# Shaping a minibinder against an amidase

The target is an amidase from Alphaproteobacteria, or possibly one domain of it. Its binding site is a largely hydrophobic patch of helices and adjoining loops, which a 64-residue minibinder meets with two helices.

Target sequence: MFTPIKNTPPGLVALDATGKITDADYKDTFEPQLDAAVAAHSKARVLIRFGPEFDGYSAHAALDDAMLGMKHWSHFERLAVVTDVDWIEHGVRLFAPLIPAKVRIFPVGSLDEALAWAAA

Starting binder: NRFDEVFKEFIETQKKGIKLRNRYMNESDSMSDKEEKELLDESEYYFLKLFGLFLELIEIKAEQ

Co-folded model of the target and the binder:
Amino acid sequence: MFTPIKNTPPGLVALDATGKITDADYKDTFEPQLDAAVAAHSKARVLIRFGPEFDGYSAHAALDDAMLGMKHWSHFERLAVVTDVDWIEHGVRLFAPLIPAKVRIFPVGSLDEALAWAAA
Amino acid sequence: NRFDEVFKEFIETQKKGIKLRNRYMNESDSMSDKEEKELLDESEYYFLKLFGLFLELIEIKAEQ
Repeated sequence: MFTPIKNTPPGLVALDATGKITDADYKDTFEPQLDAAVAAHSKARVLIRFGPEFDGYSAHAALDDAMLGMKHWSHFERLAVVTDVDWIEHGVRLFAPLIPAKVRIFPVGSLDEALAWAAA
Repeated sequence: NRFDEVFKEFIETQKKGIKLRNRYMNESDSMSDKEEKELLDESEYYFLKLFGLFLELIEIKAEQ
């Protein structure tokens, strides 16, 4: 599930990924918040944390992540990914050059730095 | 081997997608709505192809 991160700066969509991420998590939580940020600010600043309680994606949720990225391809300004999970880091590094946004990866221990960067 | 072949196709496809992203970054202010839509549709095709290739690479590694 996606849960809000406490003390998130205004204007930032900051979500913590816990358990196994499903299609419903994208459709019910992430997509509505991204749509609202784009409607309010024309571009979105996003942070997603994949911490110790993260258990992976369903195959359909991984496809939904890719499709959501393509739907808003030109509407991202900053994307912060906070993770120690190797395959997430490698995927982000391989796909980030395909979108017109600033993308950074932070270790789980650097959440406060990542929040400041994503909100800047 | 199979991993190397899939990875080579991934890299070739990624270059095409990056070229479209760079074109958007450099030219979007001068694009018509039609040109922008065609670029976004082509970018979507490469992105989905890359996503399929990435999942295949992960699956091949998991079989090891």

All structures and outcomes here come from computer prediction, so real binding may differ. Each round mutates the incumbent, the best binder so far, and is judged against it.

## Round 1

Problem: In the binder's first helix, Arg21 touches target Trp73, Leu98, Ile99 and Pro100 and hydrogen-bonds to Ile99's backbone. What follows from mutating arginine 21 to asparagine?

Solution: The mutation is predicted to impair binding, and no reliable pose emerges. Asparagine is probably too short to cross this surface and reach the backbone.

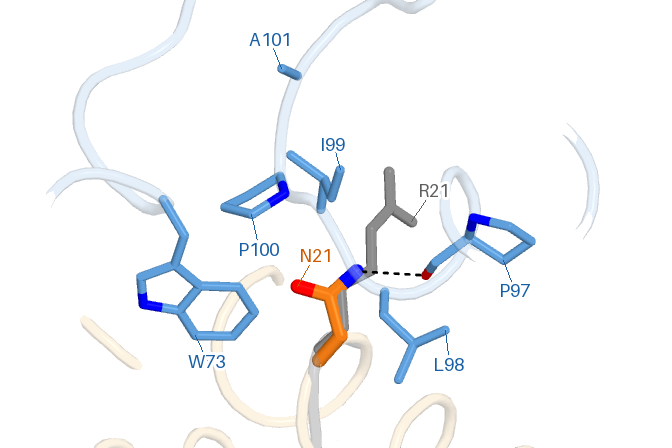
Arginine 21 to asparagine near target Trp73 and Ile99, with the old side chain gray, the new orange and target residues blue. Throughout, dashed lines are the polar contacts of just the one model drawn; the text follows the consensus of the predictions, so the two can differ.

## Round 2

Problem: In the binder's second helix, Leu40 rests on target Trp73, while Glu44 grazes target Met67 and Met70. How does leucine 40 to phenylalanine fare alongside glutamate 44 to glutamine?

Solution: Predicted binding is essentially unchanged, and the incumbent stays. Both new residues meet target Met70, and Phe40 retains target Trp73, but the added contact brings no evident advantage.

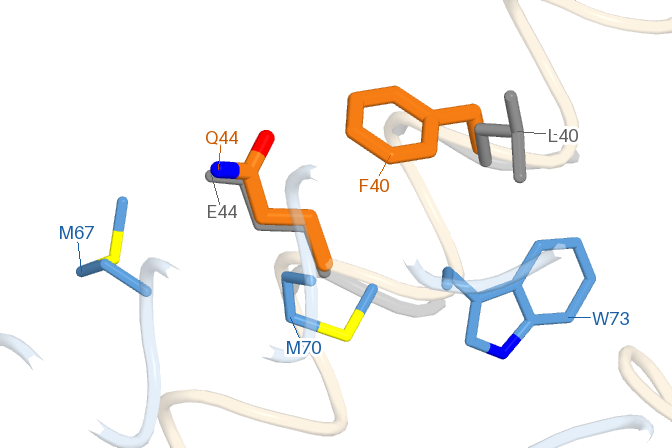
Leucine 40 to phenylalanine and glutamate 44 to glutamine, beside target Met67, Met70 and Trp73.

## Round 3

Problem: Binder Leu50, in the second helix, lies against target Phe95 and Leu98. What does leucine 50 to glutamine do?

Solution: It is expected to hurt, and the binder's placement becomes uncertain. A long polar side chain may be costly to bury against these hydrophobic residues.

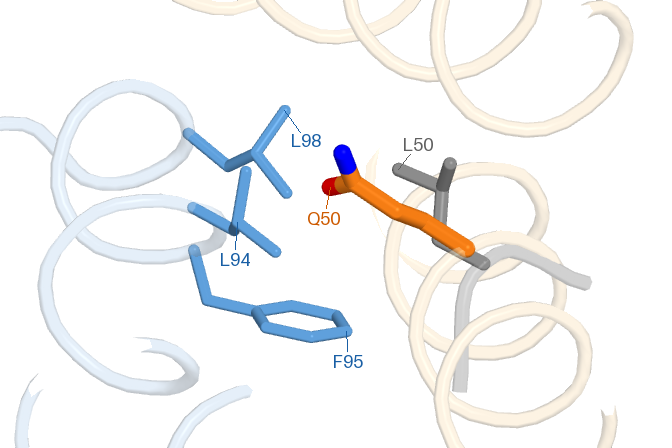
Leucine 50 to glutamine, overlaid on the incumbent's pose near target Phe95 and Leu98.

## Round 4

Problem: Binder Phe10 and Phe54, one on each helix, both contact target Leu94 and Phe95, and Phe54 also reaches target Gly91. What comes of phenylalanine 10 to aspartate with phenylalanine 54 to tyrosine?

Solution: The result is a predicted loss, with no dependable pose. A charge or a hydroxyl could each be unwelcome on this nonpolar patch, and their effects cannot be separated.

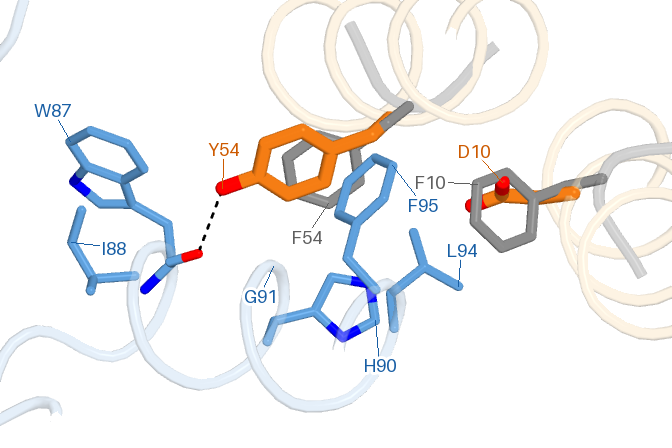
Phenylalanine 10 to aspartate and phenylalanine 54 to tyrosine, around target Gly91, Leu94 and Phe95.

## Round 5

Problem: Binder Lys15, in the first helix, has no consistent target contact, whereas Arg21 bonds to target Ile99's backbone. What if lysine 15 to alanine accompanies arginine 21 to asparagine?

Solution: The pair is predicted to impair binding and leaves the pose unresolved. Asn21 did this alone, so it may explain the result without any contribution from Ala15.

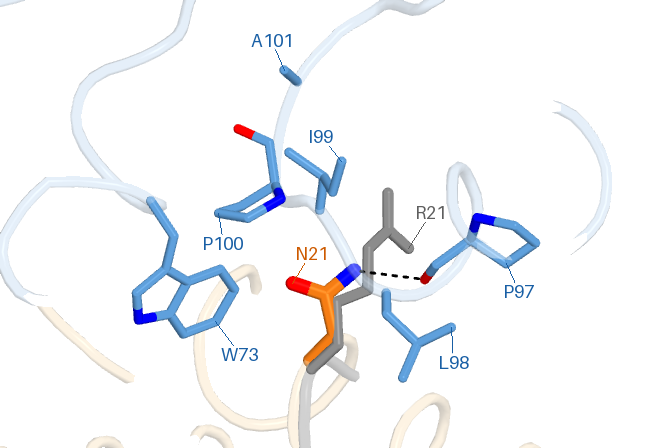
Arginine 21 to asparagine, beside target Trp73 and Pro97 through Ala101.

## Round 6

Problem: In the binder's second helix, Tyr45 has no regular partner on the target, while Phe54 meets target Gly91, Leu94 and Phe95. How do tyrosine 45 to phenylalanine and phenylalanine 54 to tyrosine fare?

Solution: Together they are expected to hurt, and no convincing complex forms. Binder Tyr54 now appears in two unfavorable pairs, which casts suspicion on its hydroxyl without isolating it.

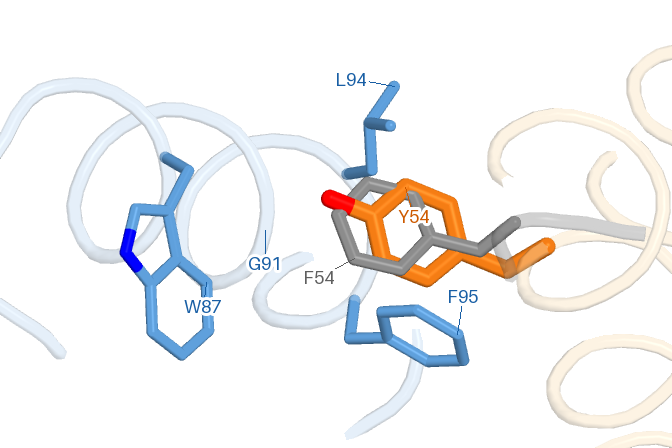
Phenylalanine 54 to tyrosine, near target Gly91, Leu94 and Phe95.

## Round 7

Problem: Binder Ile18, in the first helix, sits against target Pro97. What is the effect of isoleucine 18 to leucine?

Solution: A predicted loss follows, without a trustworthy pose. Size and hydrophobicity are conserved, so shape probably matters: isoleucine branches at the beta carbon, next to the backbone, and leucine one carbon farther out.

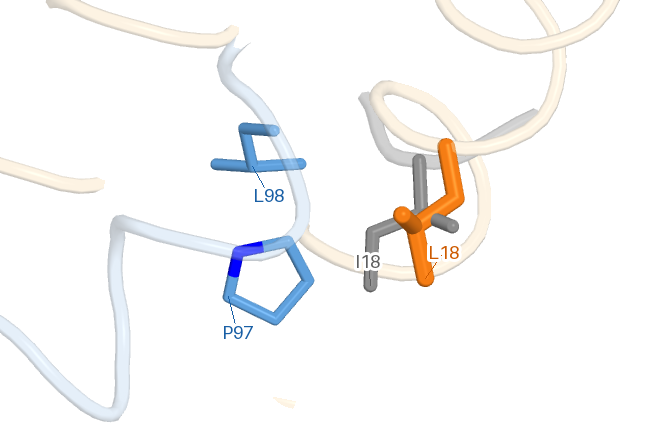
Isoleucine 18 to leucine, beside target Pro97 and Leu98.

## Round 8

Problem: Binder Gln14, in the first helix, hydrogen-bonds to target Leu94's backbone. What happens on mutating glutamine 14 to methionine?

Solution: Methionine is predicted to impair binding, so the starting design remains the incumbent. The pose becomes doubtful, plausibly because this side chain cannot donate a hydrogen bond.

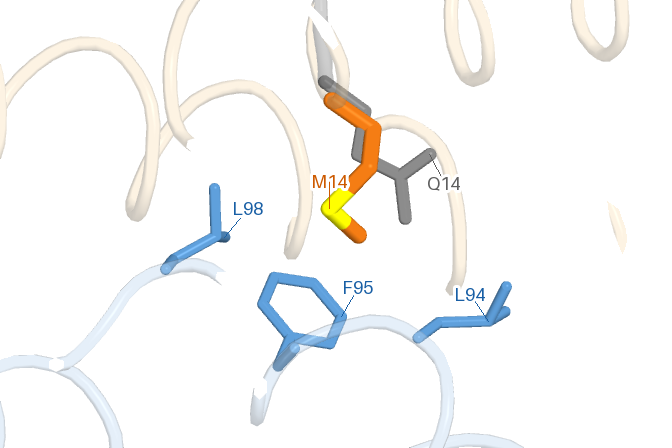
Glutamine 14 to methionine, overlaid on the incumbent's pose near target Leu94, Phe95 and Leu98.

## Round 9

Problem: Binder Gln14 bonds to target Leu94's backbone, and Leu50 touches target Phe95 and Leu98. What results from glutamine 14 to arginine with leucine 50 to threonine?

Solution: This is a large predicted gain, and both mutations enter the incumbent. Arg14 keeps the hydrogen bond and adds packing against target Leu94 and Leu98, while Thr50 retains leucine's partners. Compact threonine may fit where glutamine did not, perhaps leaving room for arginine, but neither mutation can be credited alone.

Elsewhere, binder Ile18 gains target Leu98, and binder Arg21 gains target Pro97 and a bond to target Ala101's backbone. Binder Tyr24 and Leu39 leave target Trp73, and Tyr24 also leaves target Ser74.

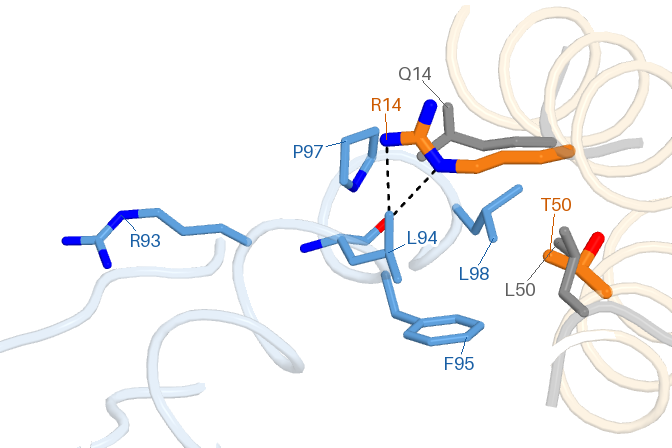
Glutamine 14 to arginine and leucine 50 to threonine, around target Leu94, Phe95 and Leu98.

## Round 10

Problem: Binder Ser43, in the second helix, only brushes target Leu98. How does serine 43 to glycine fare?

Solution: The mutation is expected to be roughly neutral and is not kept. Gly43 just skims target Trp73, and serine apparently contributes little in this design.

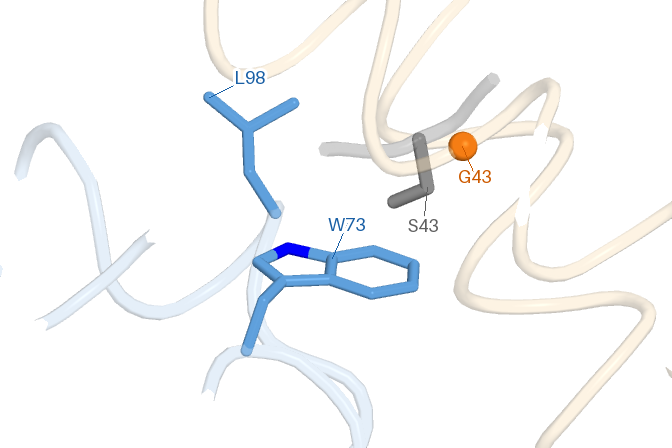
Serine 43 to glycine, near target Trp73 and Leu98.

## Round 11

Problem: Binder Ile18 now contacts target Pro97 and Leu98, and binder Leu40 contacts target Ser74 and Pro100. What do isoleucine 18 to asparagine and leucine 40 to methionine do together?

Solution: They are predicted to impair binding severely, leaving no reliable placement. A polar amide at the shape-sensitive position 18 is a plausible cause, though binder Met40 may contribute.

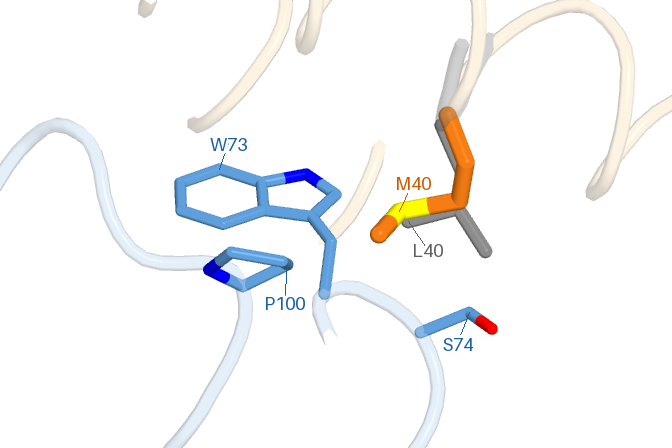
Leucine 40 to methionine, overlaid on the incumbent's pose near target Trp73, Ser74 and Pro100.

## Round 12

Problem: Binder Arg21 runs along target Pro97, Leu98 and Ile99, bonding to the backbones of target Ile99 and Ala101. What follows from arginine 21 to tyrosine?

Solution: The predicted loss is large, and the pose is uncertain. A rigid ring with one hydroxyl probably cannot replace arginine's flexible reach and multiple hydrogen-bond donors.

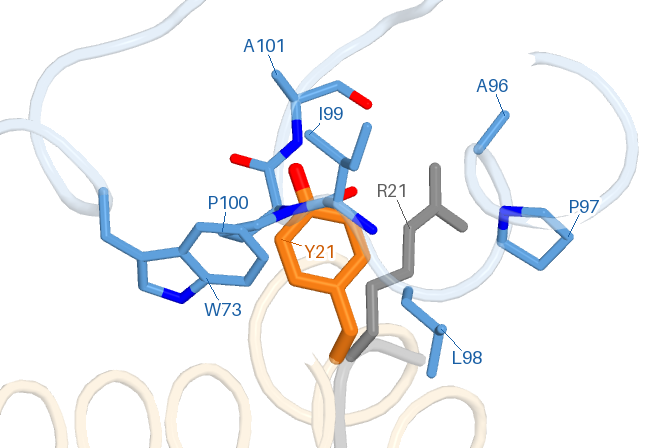
Arginine 21 to tyrosine, overlaid on the incumbent's pose near target Pro97 through Ala101.

## Round 13

Problem: Binder Glu44 leans against target Met70. What is the effect of glutamate 44 to lysine?

Solution: Lysine is predicted to improve binding greatly and joins the incumbent. It hydrogen-bonds to target Met70's backbone and lies against that residue and target Trp73, which also gains a bond from binder Ser43. Lysine likely suits this spot because its amine can donate to a backbone carbonyl, unlike glutamate's carboxylate, while its hydrocarbon stem covers nonpolar surface.

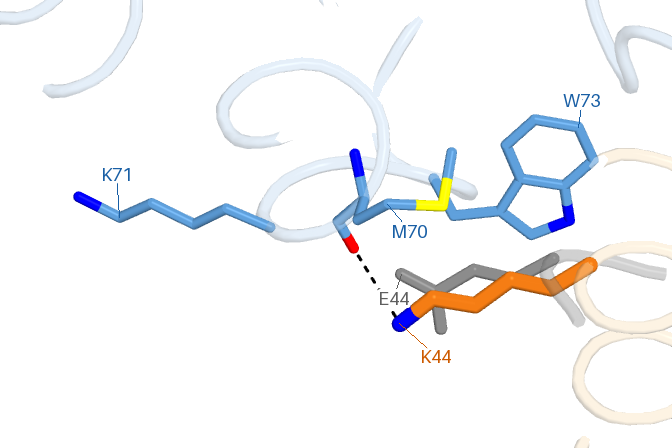
Glutamate 44 to lysine, beside target Met70, Lys71 and Trp73.

## Round 14

Problem: Binder Leu40 touches target Ser74 and Pro100, and its own backbone hydrogen-bonds to target Trp73. What does leucine 40 to glutamine do?

Solution: The change is expected to hurt. Gln40 trades those interactions for packing against target Trp73. The binder's first helix also gains contact with that tryptophan but loses others, including Tyr24's bond to target Lys43. Leucine's hydrophobic bulk may help seat this end of the binder.

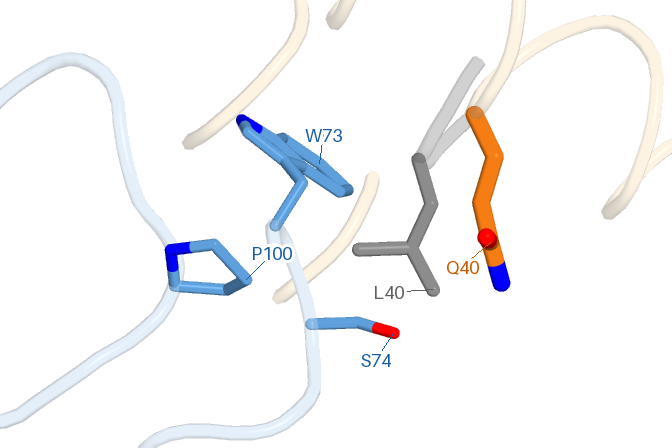
Leucine 40 to glutamine, near target Trp73, Ser74 and Pro100.

## Round 15

Problem: Binder Arg21 bonds to the target backbone at Ile99 and Ala101, and binder Lys44 does so at Met70. How do arginine 21 to histidine and lysine 44 to glutamine fare?

Solution: A large predicted loss results. His21 still touches target Pro97 and Leu98 but loses both bonds, whereas Gln44 preserves lysine's contacts. This points toward position 21, although removing lysine's charge could also matter.

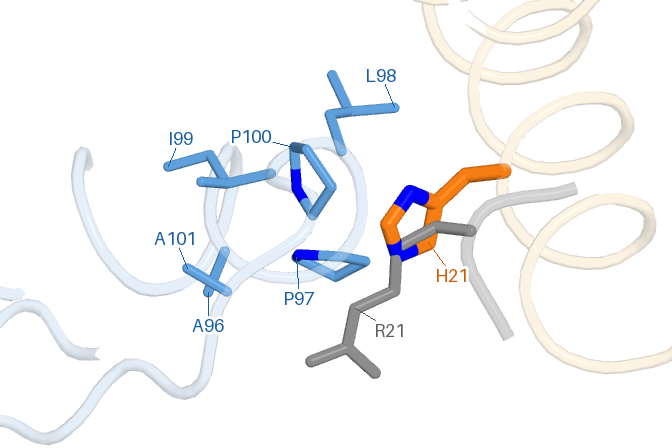
Arginine 21 to histidine, beside target Ala96 through Ala101.

## Round 16

Problem: Binder Ile18 rests on target Pro97 and Leu98. What comes of isoleucine 18 to valine?

Solution: Expected binding holds about level, and the incumbent stays. Val18 keeps both contacts. Valine shares isoleucine's beta branch, which leucine and asparagine lack, supporting the idea that this shape fits.

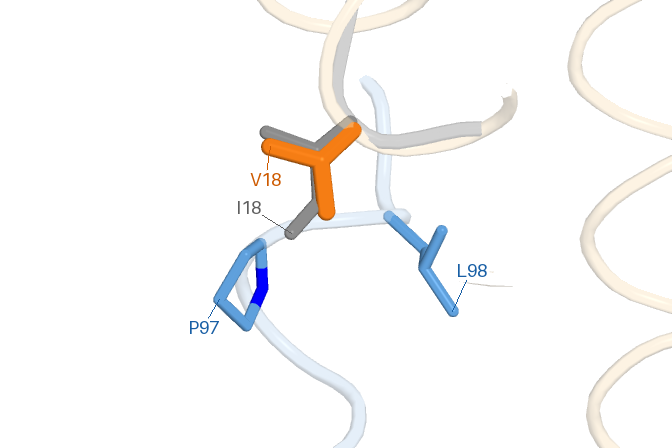
Isoleucine 18 to valine, against target Pro97 and Leu98.

## Round 17

Problem: Binder Ser43 hydrogen-bonds to target Trp73, and binder Phe54 covers target Leu94 and Phe95. What happens with serine 43 to valine and phenylalanine 54 to valine?

Solution: The pair is predicted to impair binding and is dropped. Val43 touches target Trp73 without bonding, and Val54 reaches only target Phe95. Binder Leu40 also loses its backbone bond, and new contacts with target Met67 and Leu68 apparently fail to compensate. Either mutation could be responsible.

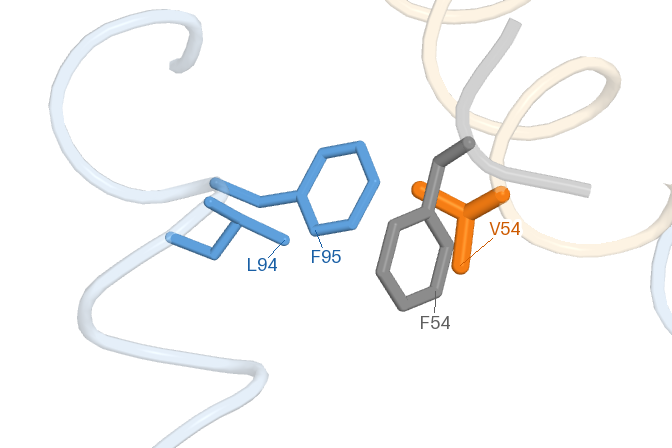
Phenylalanine 54 to valine, near target Leu94 and Phe95.

## What the predictions favor

The best design comes from round 13 and is predicted to bind far better than the start. It carries glutamine 14 to arginine, glutamate 44 to lysine and leucine 50 to threonine.

Final binder: NRFDEVFKEFIETRKKGIKLRNRYMNESDSMSDKEEKELLDESKYYFLKTFGLFLELIEIKAEQ

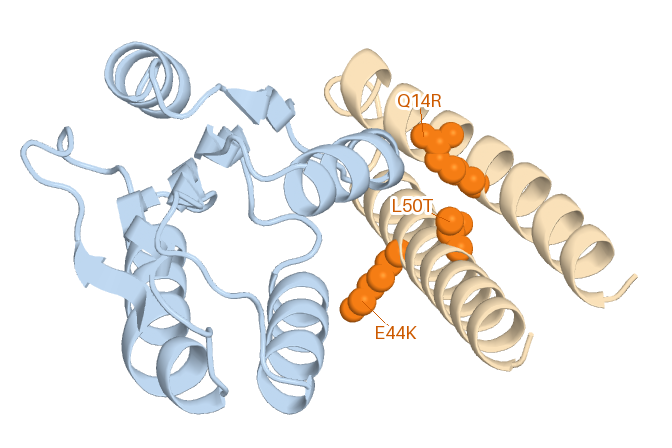
The final complex, with the target pale blue, the binder pale orange and side chains that differ from the start as orange spheres.

The predictions favor a hydrophobic center bordered by hydrogen bonds. Binder Phe10, Phe47, Phe51 and Phe54, with compact Thr50, together cover target Leu94, Phe95 and Leu98. Around them, long, positively charged donors reach the target's backbone: binder Arg14 to Leu94, Arg21 to Ile99 and Ala101, and Lys44 to Met70.

Binder position 18 favors beta-branched isoleucine or valine, and position 40 appears to prefer hydrophobic bulk. With Lys44 present, binder Ser43 offers a small hydrogen-bonding partner to target Trp73, while binder Tyr24 and Met25 cover target Pro100.

In the binder, the predictions discourage replacing Arg21, removing the donor at 14, placing leucine at 18, or placing glutamine at 40 or 50. Less directly, since the evidence comes from paired mutations, they favor keeping phenylalanine at 10 and 54.